Scientist: The target is a DUF2470 domain-containing protein from Actinomycetes, possibly just one domain of it. Its sequence is: MTGRPHRTAPDDAGHPSDADPGKPLDADAGQPFDADTVHAVCRHMNADHADDSLLICRTLGGCPDATRARATGLDADGMDFAVAVAGIEVPVRIPFARRISERAEIRQEVVRMYEQACDALGVPPRSAERNSRSRPGLK

The starting design is a 94-residue minibinder: MSLSEEELKRIIEERIGEEIVEEVKRELGEEFDEEVAKEVEEIAKKVAGIFANQYWRYVESGDRAELERYDRYLRQFIMNEVEHFRRRRREAAQ

The two are predicted to dock like this:
Amino acid sequence: MTGRPHRTAPDDAGHPSDADPGKPLDADAGQPFDADTVHAVCRHMNADHADDSLLICRTLGGCPDATRARATGLDADGMDFAVAVAGIEVPVRIPFARRISERAEIRQEVVRMYEQACDALGVPPRSAERNSRSRPGLK
Amino acid sequence: MSLSEEELKRIIEERIGEEIVEEVKRELGEEFDEEVAKEVEEIAKKVAGIFANQYWRYVESGDRAELERYDRYLRQFIMNEVEHFRRRRREAAQ
């Protein structure tokens, strides 16, 4: 598997300036999220929400037989995943419901996609389970 | 009388599967024997629908960014498979 190599966690020492060959200005006009934000979101998804990513990719991503899903990037219009299907890793894009510009909207879109995935599968979302957990159990 | 959306998606999926086989064959050359061809055809059947869904986003939107992403992802996938078969052949030759 060959991933994009420009996202390793090293120092970016001394990138002097006016020609940035790693940044396709024309293809990504108006990108609102810096690389540190994208990386932090993907790491959080992969560390704490891998099951949610899998549900989203199985439904919204059109990969019902997926066995793993790893967030690999995002931009204003959607999120990217590496999805395992029958032992084969496939890159998959899941668009947001609309173009976004704020970090808080990333969380809102991930929650919306997760809830949409749960609805498509006929299972209750985790927030509904959390609410019902507060039952007082005693007389 | 026109093709239904579902029928058109199936045609696109079939063409993507054929493209995967053709491109892997082109890259491997003589290493693309009958056993590899059978394996690549099965792989293509399993993944072509996923790529067809991504291509369909371009069909619906006309957004060239969606087409460019589809092209990058498909090429990345094809070259990863080519490298898999090249590595397997090198290991078998030891």

Where does it sit?

Colleague: Its second and third helices lie against the target's strand residues I88 to R93, with D75, D80 and P95 nearby and loop residues C63 and A86 also involved. Every structure and every effect on binding here is computed, not measured. Each variant is compared with the reference, the best design so far.

Scientist: The binder's R69, in helix 3, forms salt bridges with target D75 and D80 and lies against the like-charged R93. I'm worried R69L might wreck binding. Should I be?

Colleague: No, predicted binding stays about the same. The pose shifts, and leucine keeps only the R93 contact. Losing the salt bridges may be offset by relieving the repulsion. The starting design remains the reference.

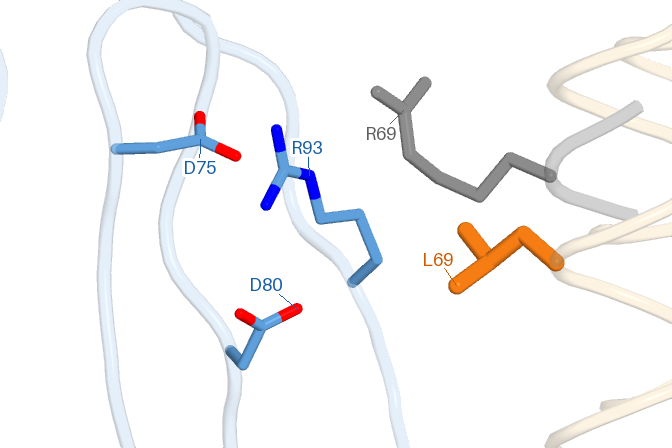
R69L beside target D75, D80 and R93, with the old side chain gray, the new one orange and target residues blue. Here and below, any dashes link polar atoms that lie close in one sampled model; a bond that most other predictions lack is treated as absent in the text.

Scientist: The binder's E81, also in helix 3, only grazes target I88. Would E81L make the binder better?

Colleague: Probably, yes, by a large margin. L81 settles against I88, and a nonpolar side chain likely suits that greasy neighbor better than a carboxylate. The pose shifts too: binder I43 reaches A86, K46 trades A86 for D65 and V85, and V47 leaves I88 and V90. This becomes the reference.

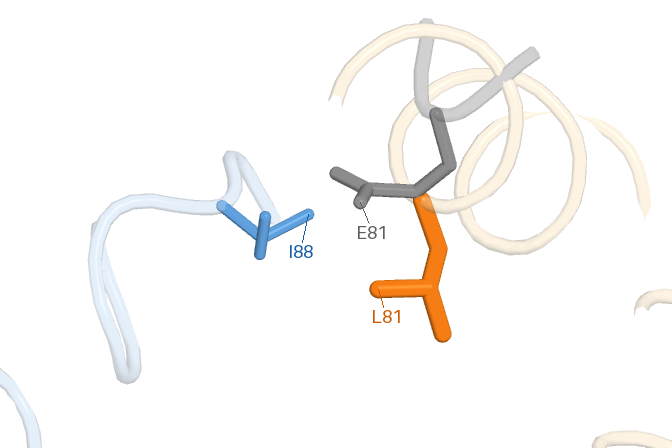
E81L beside target I88.

Scientist: The binder's Y73 hydrogen-bonds to target D80 and rests on P91, V92 and R93. Tag the Y73N variant: better, worse or tie.

Colleague: A predicted tie. Asparagine keeps only P91. Elsewhere, binder R69 gains a salt bridge with D75, while I43 loses A86 and K46 loses D65. The tyrosine seems dispensable despite its reach.

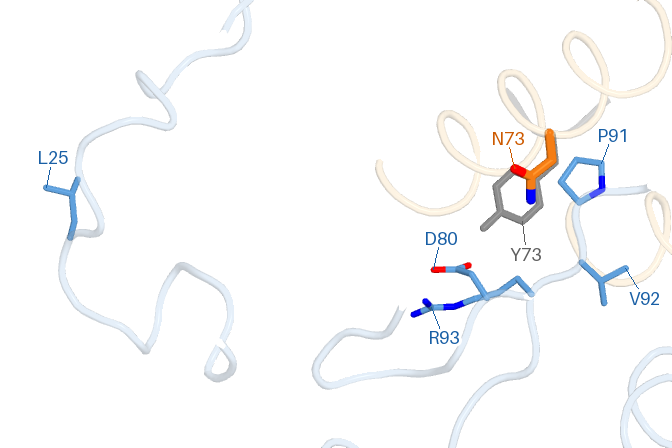
Y73N with target D80, P91, V92 and R93.

Scientist: Quick sanity check on Y73H, replacing that same tyrosine with a smaller ring: gain, loss or wash?

Colleague: A predicted wash. Histidine also touches only P91, and the same I43 and K46 contacts go. No salt bridge appears this time, so that probably wasn't what sustained the asparagine variant.

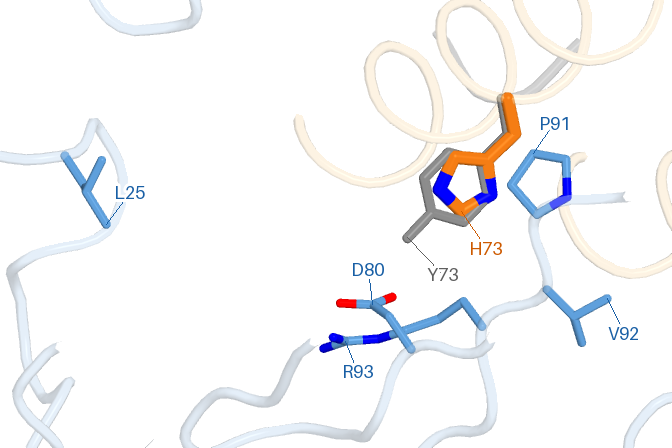
Y73H with target D80, P91, V92 and R93.

Scientist: In the reference, binder Q76 leans on target P91. Should I worry about Q76N?

Colleague: Yes, binding is predicted to worsen greatly. N76 has no stable contact with the target, and the binder takes a different pose. The amide survives but the side chain is a methylene shorter, so reaching the proline may be what matters.

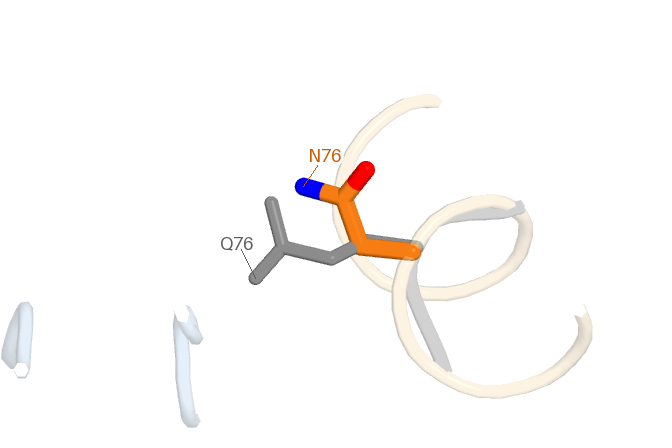
Q76N, with the old binder overlaid on the new pose and no target residue near enough to draw.

Scientist: The binder's A44, in helix 2, makes no lasting contact with the target. Would A44I be an improvement?

Colleague: Probably, yes; the prediction is plainly better. I44 doesn't engage the target either. Binder R69 gains the D75 salt bridge and I43 loses A86, but both also happen in the Y73N tie, so the contacts don't explain it. Perhaps the larger side chain steadies the binder's own helices. The reference now carries E81L+A44I.

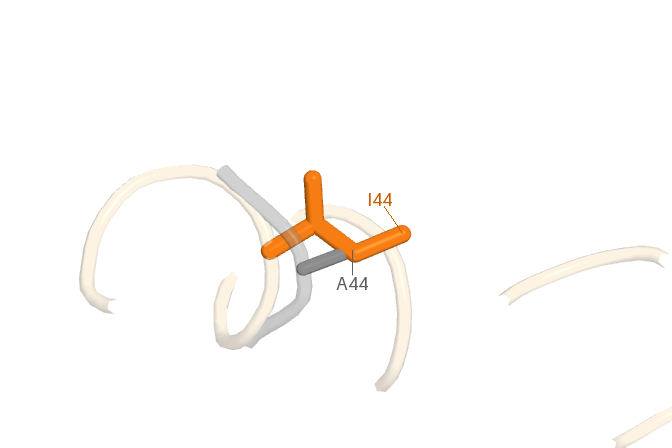
A44I, with the old binder overlaid on the new pose and no target residue near enough to draw.

Scientist: Next door, binder I43 touches target I88. Is I43L better, worse or a tie?

Colleague: A tie, as modelled. Leucine keeps the I88 contact. The two side chains have the same size and nonpolar character, and their branching apparently matters little here.

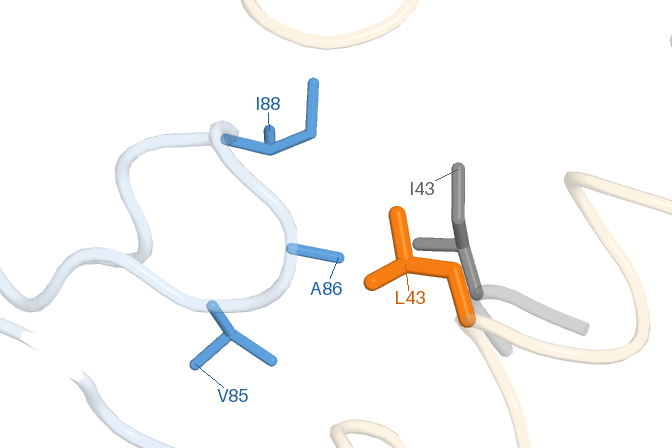
I43L with target V85, A86 and I88.

Scientist: The binder's L81 sits against target I88. Quick check on L81Q: gain, loss or wash?

Colleague: A large predicted loss. Glutamine hardly reaches I88, and the pose shifts. Binder K46 and V47 slide from V85 to A86 and V90 respectively, Q76 loses P91, and R69 gains a salt bridge with D80. Since neutral glutamine and charged glutamate both trail leucine, this position likely needs a hydrophobic side chain, beyond simply being uncharged.

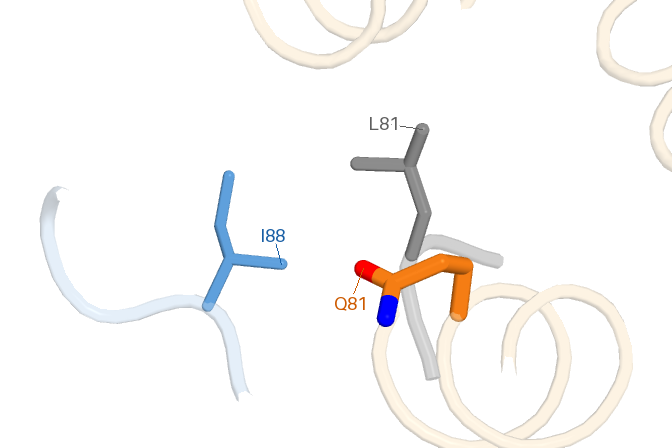
L81Q beside target I88.

Scientist: The binder's H84 also lies against target I88. I'm worried H84Y might wreck binding. Should I be?

Colleague: No, it seems to leave predicted binding alone. Tyrosine keeps the contact, which suggests either ring can cover this side of the isoleucine.

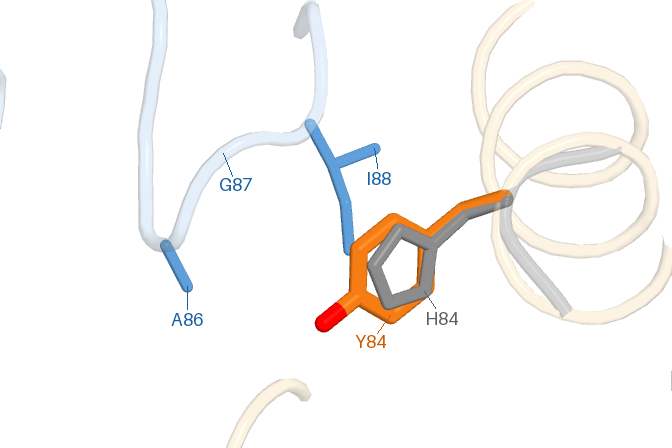
H84Y near target A86, G87 and I88, with the old binder overlaid on the new pose.

Scientist: The binder's F77 spans target I88 and V90. Would F77Y make the binder better?

Colleague: Probably not; the prediction looks unchanged. Y77 still covers both, presumably because the ring is preserved. Binder Q54 gains a hydrogen bond to the R93 backbone, while I43 and L81 lose touch with I88. The reference keeps phenylalanine.

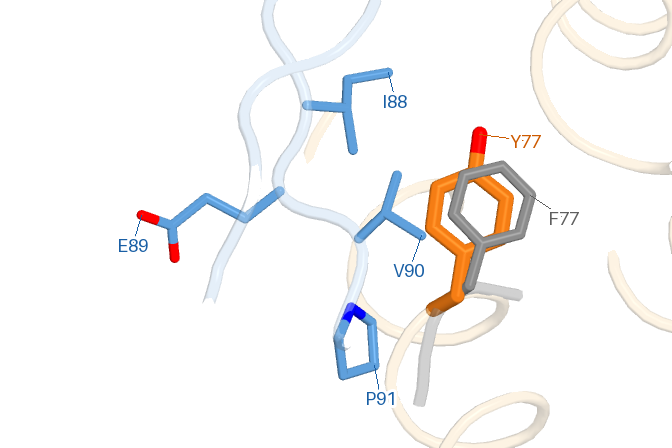
F77Y with target I88, E89, V90 and P91.

Scientist: Take that same phenylalanine over I88 and V90, and tag the F77E variant: better, worse or tie.

Colleague: Predicted to be far worse. The pose is different, and glutamate touches I88 but not V90. A carboxylate is costly to bury against nonpolar residues, and it probably cannot replace the ring's broad surface.

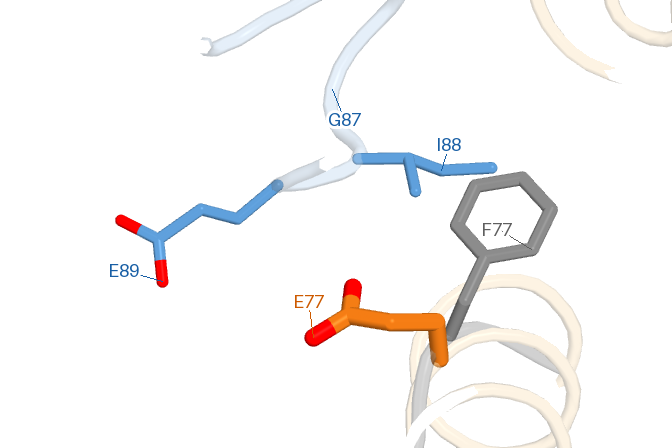
F77E near target G87, I88 and E89, with the old binder overlaid on the new pose.

Scientist: With A44I in place, binder Y73 still bonds to target D80 and touches P91, V92 and R93. Is Y73H a gain, loss or wash on this background?

Colleague: A predicted wash again. Histidine holds P91 and R93 here, but gives up V92 and the D80 hydrogen bond, apparently at little cost.

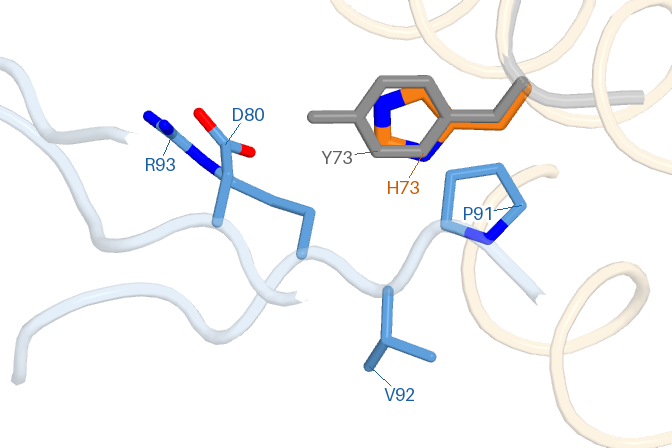
Y73H with target D80, P91, V92 and R93.

Scientist: Y73F removes just the hydroxyl that bonds to target D80. Should that worry me?

Colleague: No, binding is expected to stay about level. Phenylalanine retains P91, V92 and R93, making this the cleanest sign that the hydrogen bond adds little.

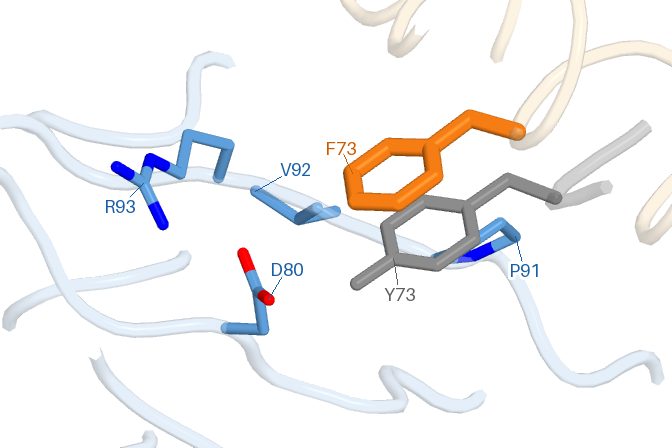
Y73F with target D80, P91, V92 and R93.

Scientist: The binder's own N80 hydrogen-bonds to the backbone of target E89. Would N80H help?

Colleague: Probably not; modelled binding looks much the same. Histidine rests against E89 without the hydrogen bond. Either its surface contact compensates or the bond is worth little.

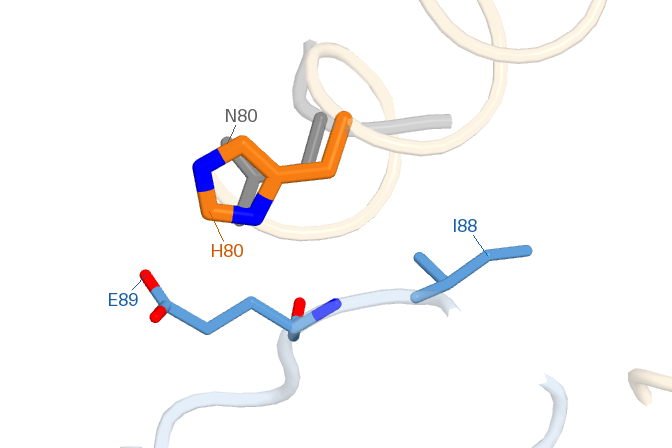
N80H with target I88 and E89.

Scientist: Back to binder Y73, with its D80 bond and its contacts from P91 to R93. How would you tag Y73N on the current reference?

Colleague: A predicted tie. Asparagine again keeps only P91, and binder Q54 picks up a hydrogen bond to that proline's backbone. Every residue tried at position 73 touches P91, so that may be all the position needs to do.

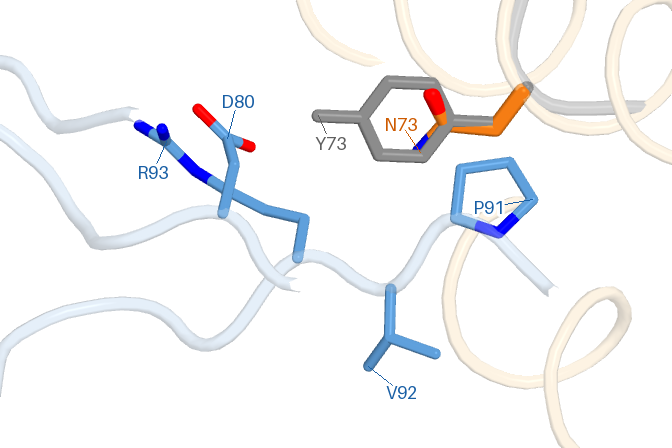
Y73N with target D80, P91, V92 and R93.

Scientist: In helix 2, binder V47 now nestles against target V85. Sanity check on V47D: gain, loss or wash?

Colleague: A heavy predicted loss. The binder adopts another pose, where aspartate only brushes target T59 and A120. A charge likely fits poorly against valine, and aspartate may also destabilize the helix.

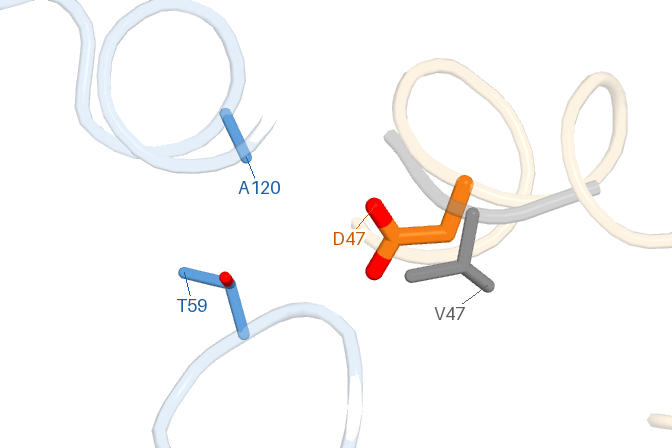
V47D near target T59 and A120, with the old binder overlaid on the new pose.

Scientist: F77Q puts a neutral amide in place of the binder's ring over I88 and V90. Might that wreck binding?

Colleague: Yes, binding is predicted to fall sharply. Glutamine keeps V90 but loses I88, the pose shifts, and binder V47 moves from V85 to V90. So charge alone probably doesn't explain F77E. Only the aromatic residues tried here cover both I88 and V90.

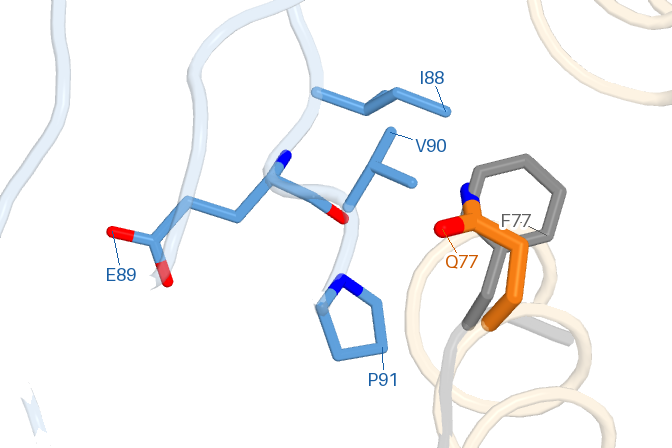
F77Q with target I88, E89, V90 and P91.

Scientist: Which design is best overall?

Colleague: E81L+A44I, which is predicted to bind far better than the starting design, with a confidently modelled interface. Its sequence is: MSLSEEELKRIIEERIGEEIVEEVKRELGEEFDEEVAKEVEEIIKKVAGIFANQYWRYVESGDRAELERYDRYLRQFIMNLVEHFRRRRREAAQ

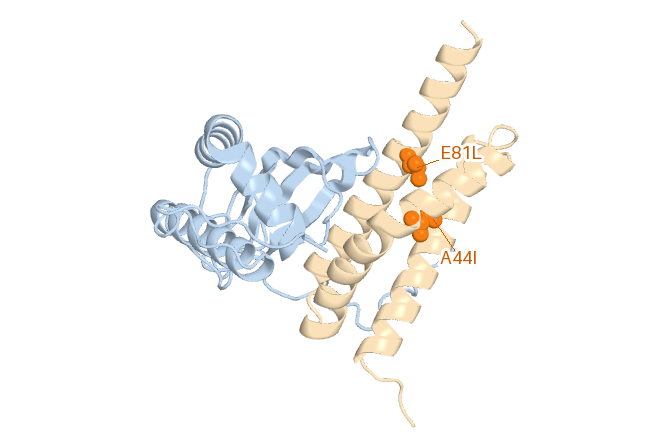
The final complex, with the target pale blue, the binder pale orange and the side chains that differ from the start as orange spheres.

Scientist: So what does this target want from a binder?

Colleague: The predictions favor nonpolar cover for the target's V85, I88 and V90. On the binder, that means an aromatic ring at 77, leucine at 81 and a hydrophobic residue such as valine at 47. They also favor glutamine's reach at 76, toward P91, and isoleucine over alanine at 44, though that benefit seems indirect.

There is latitude elsewhere: isoleucine or leucine at 43, histidine or tyrosine at 84, asparagine or histidine at 80, and several options at 73. The salt bridges from 69 and the hydrogen bonds from 73 and 80 each look expendable. The changes to avoid, on these predictions, are shortening Q76, putting aspartate at 47, and placing glutamate or glutamine at 77 or 81.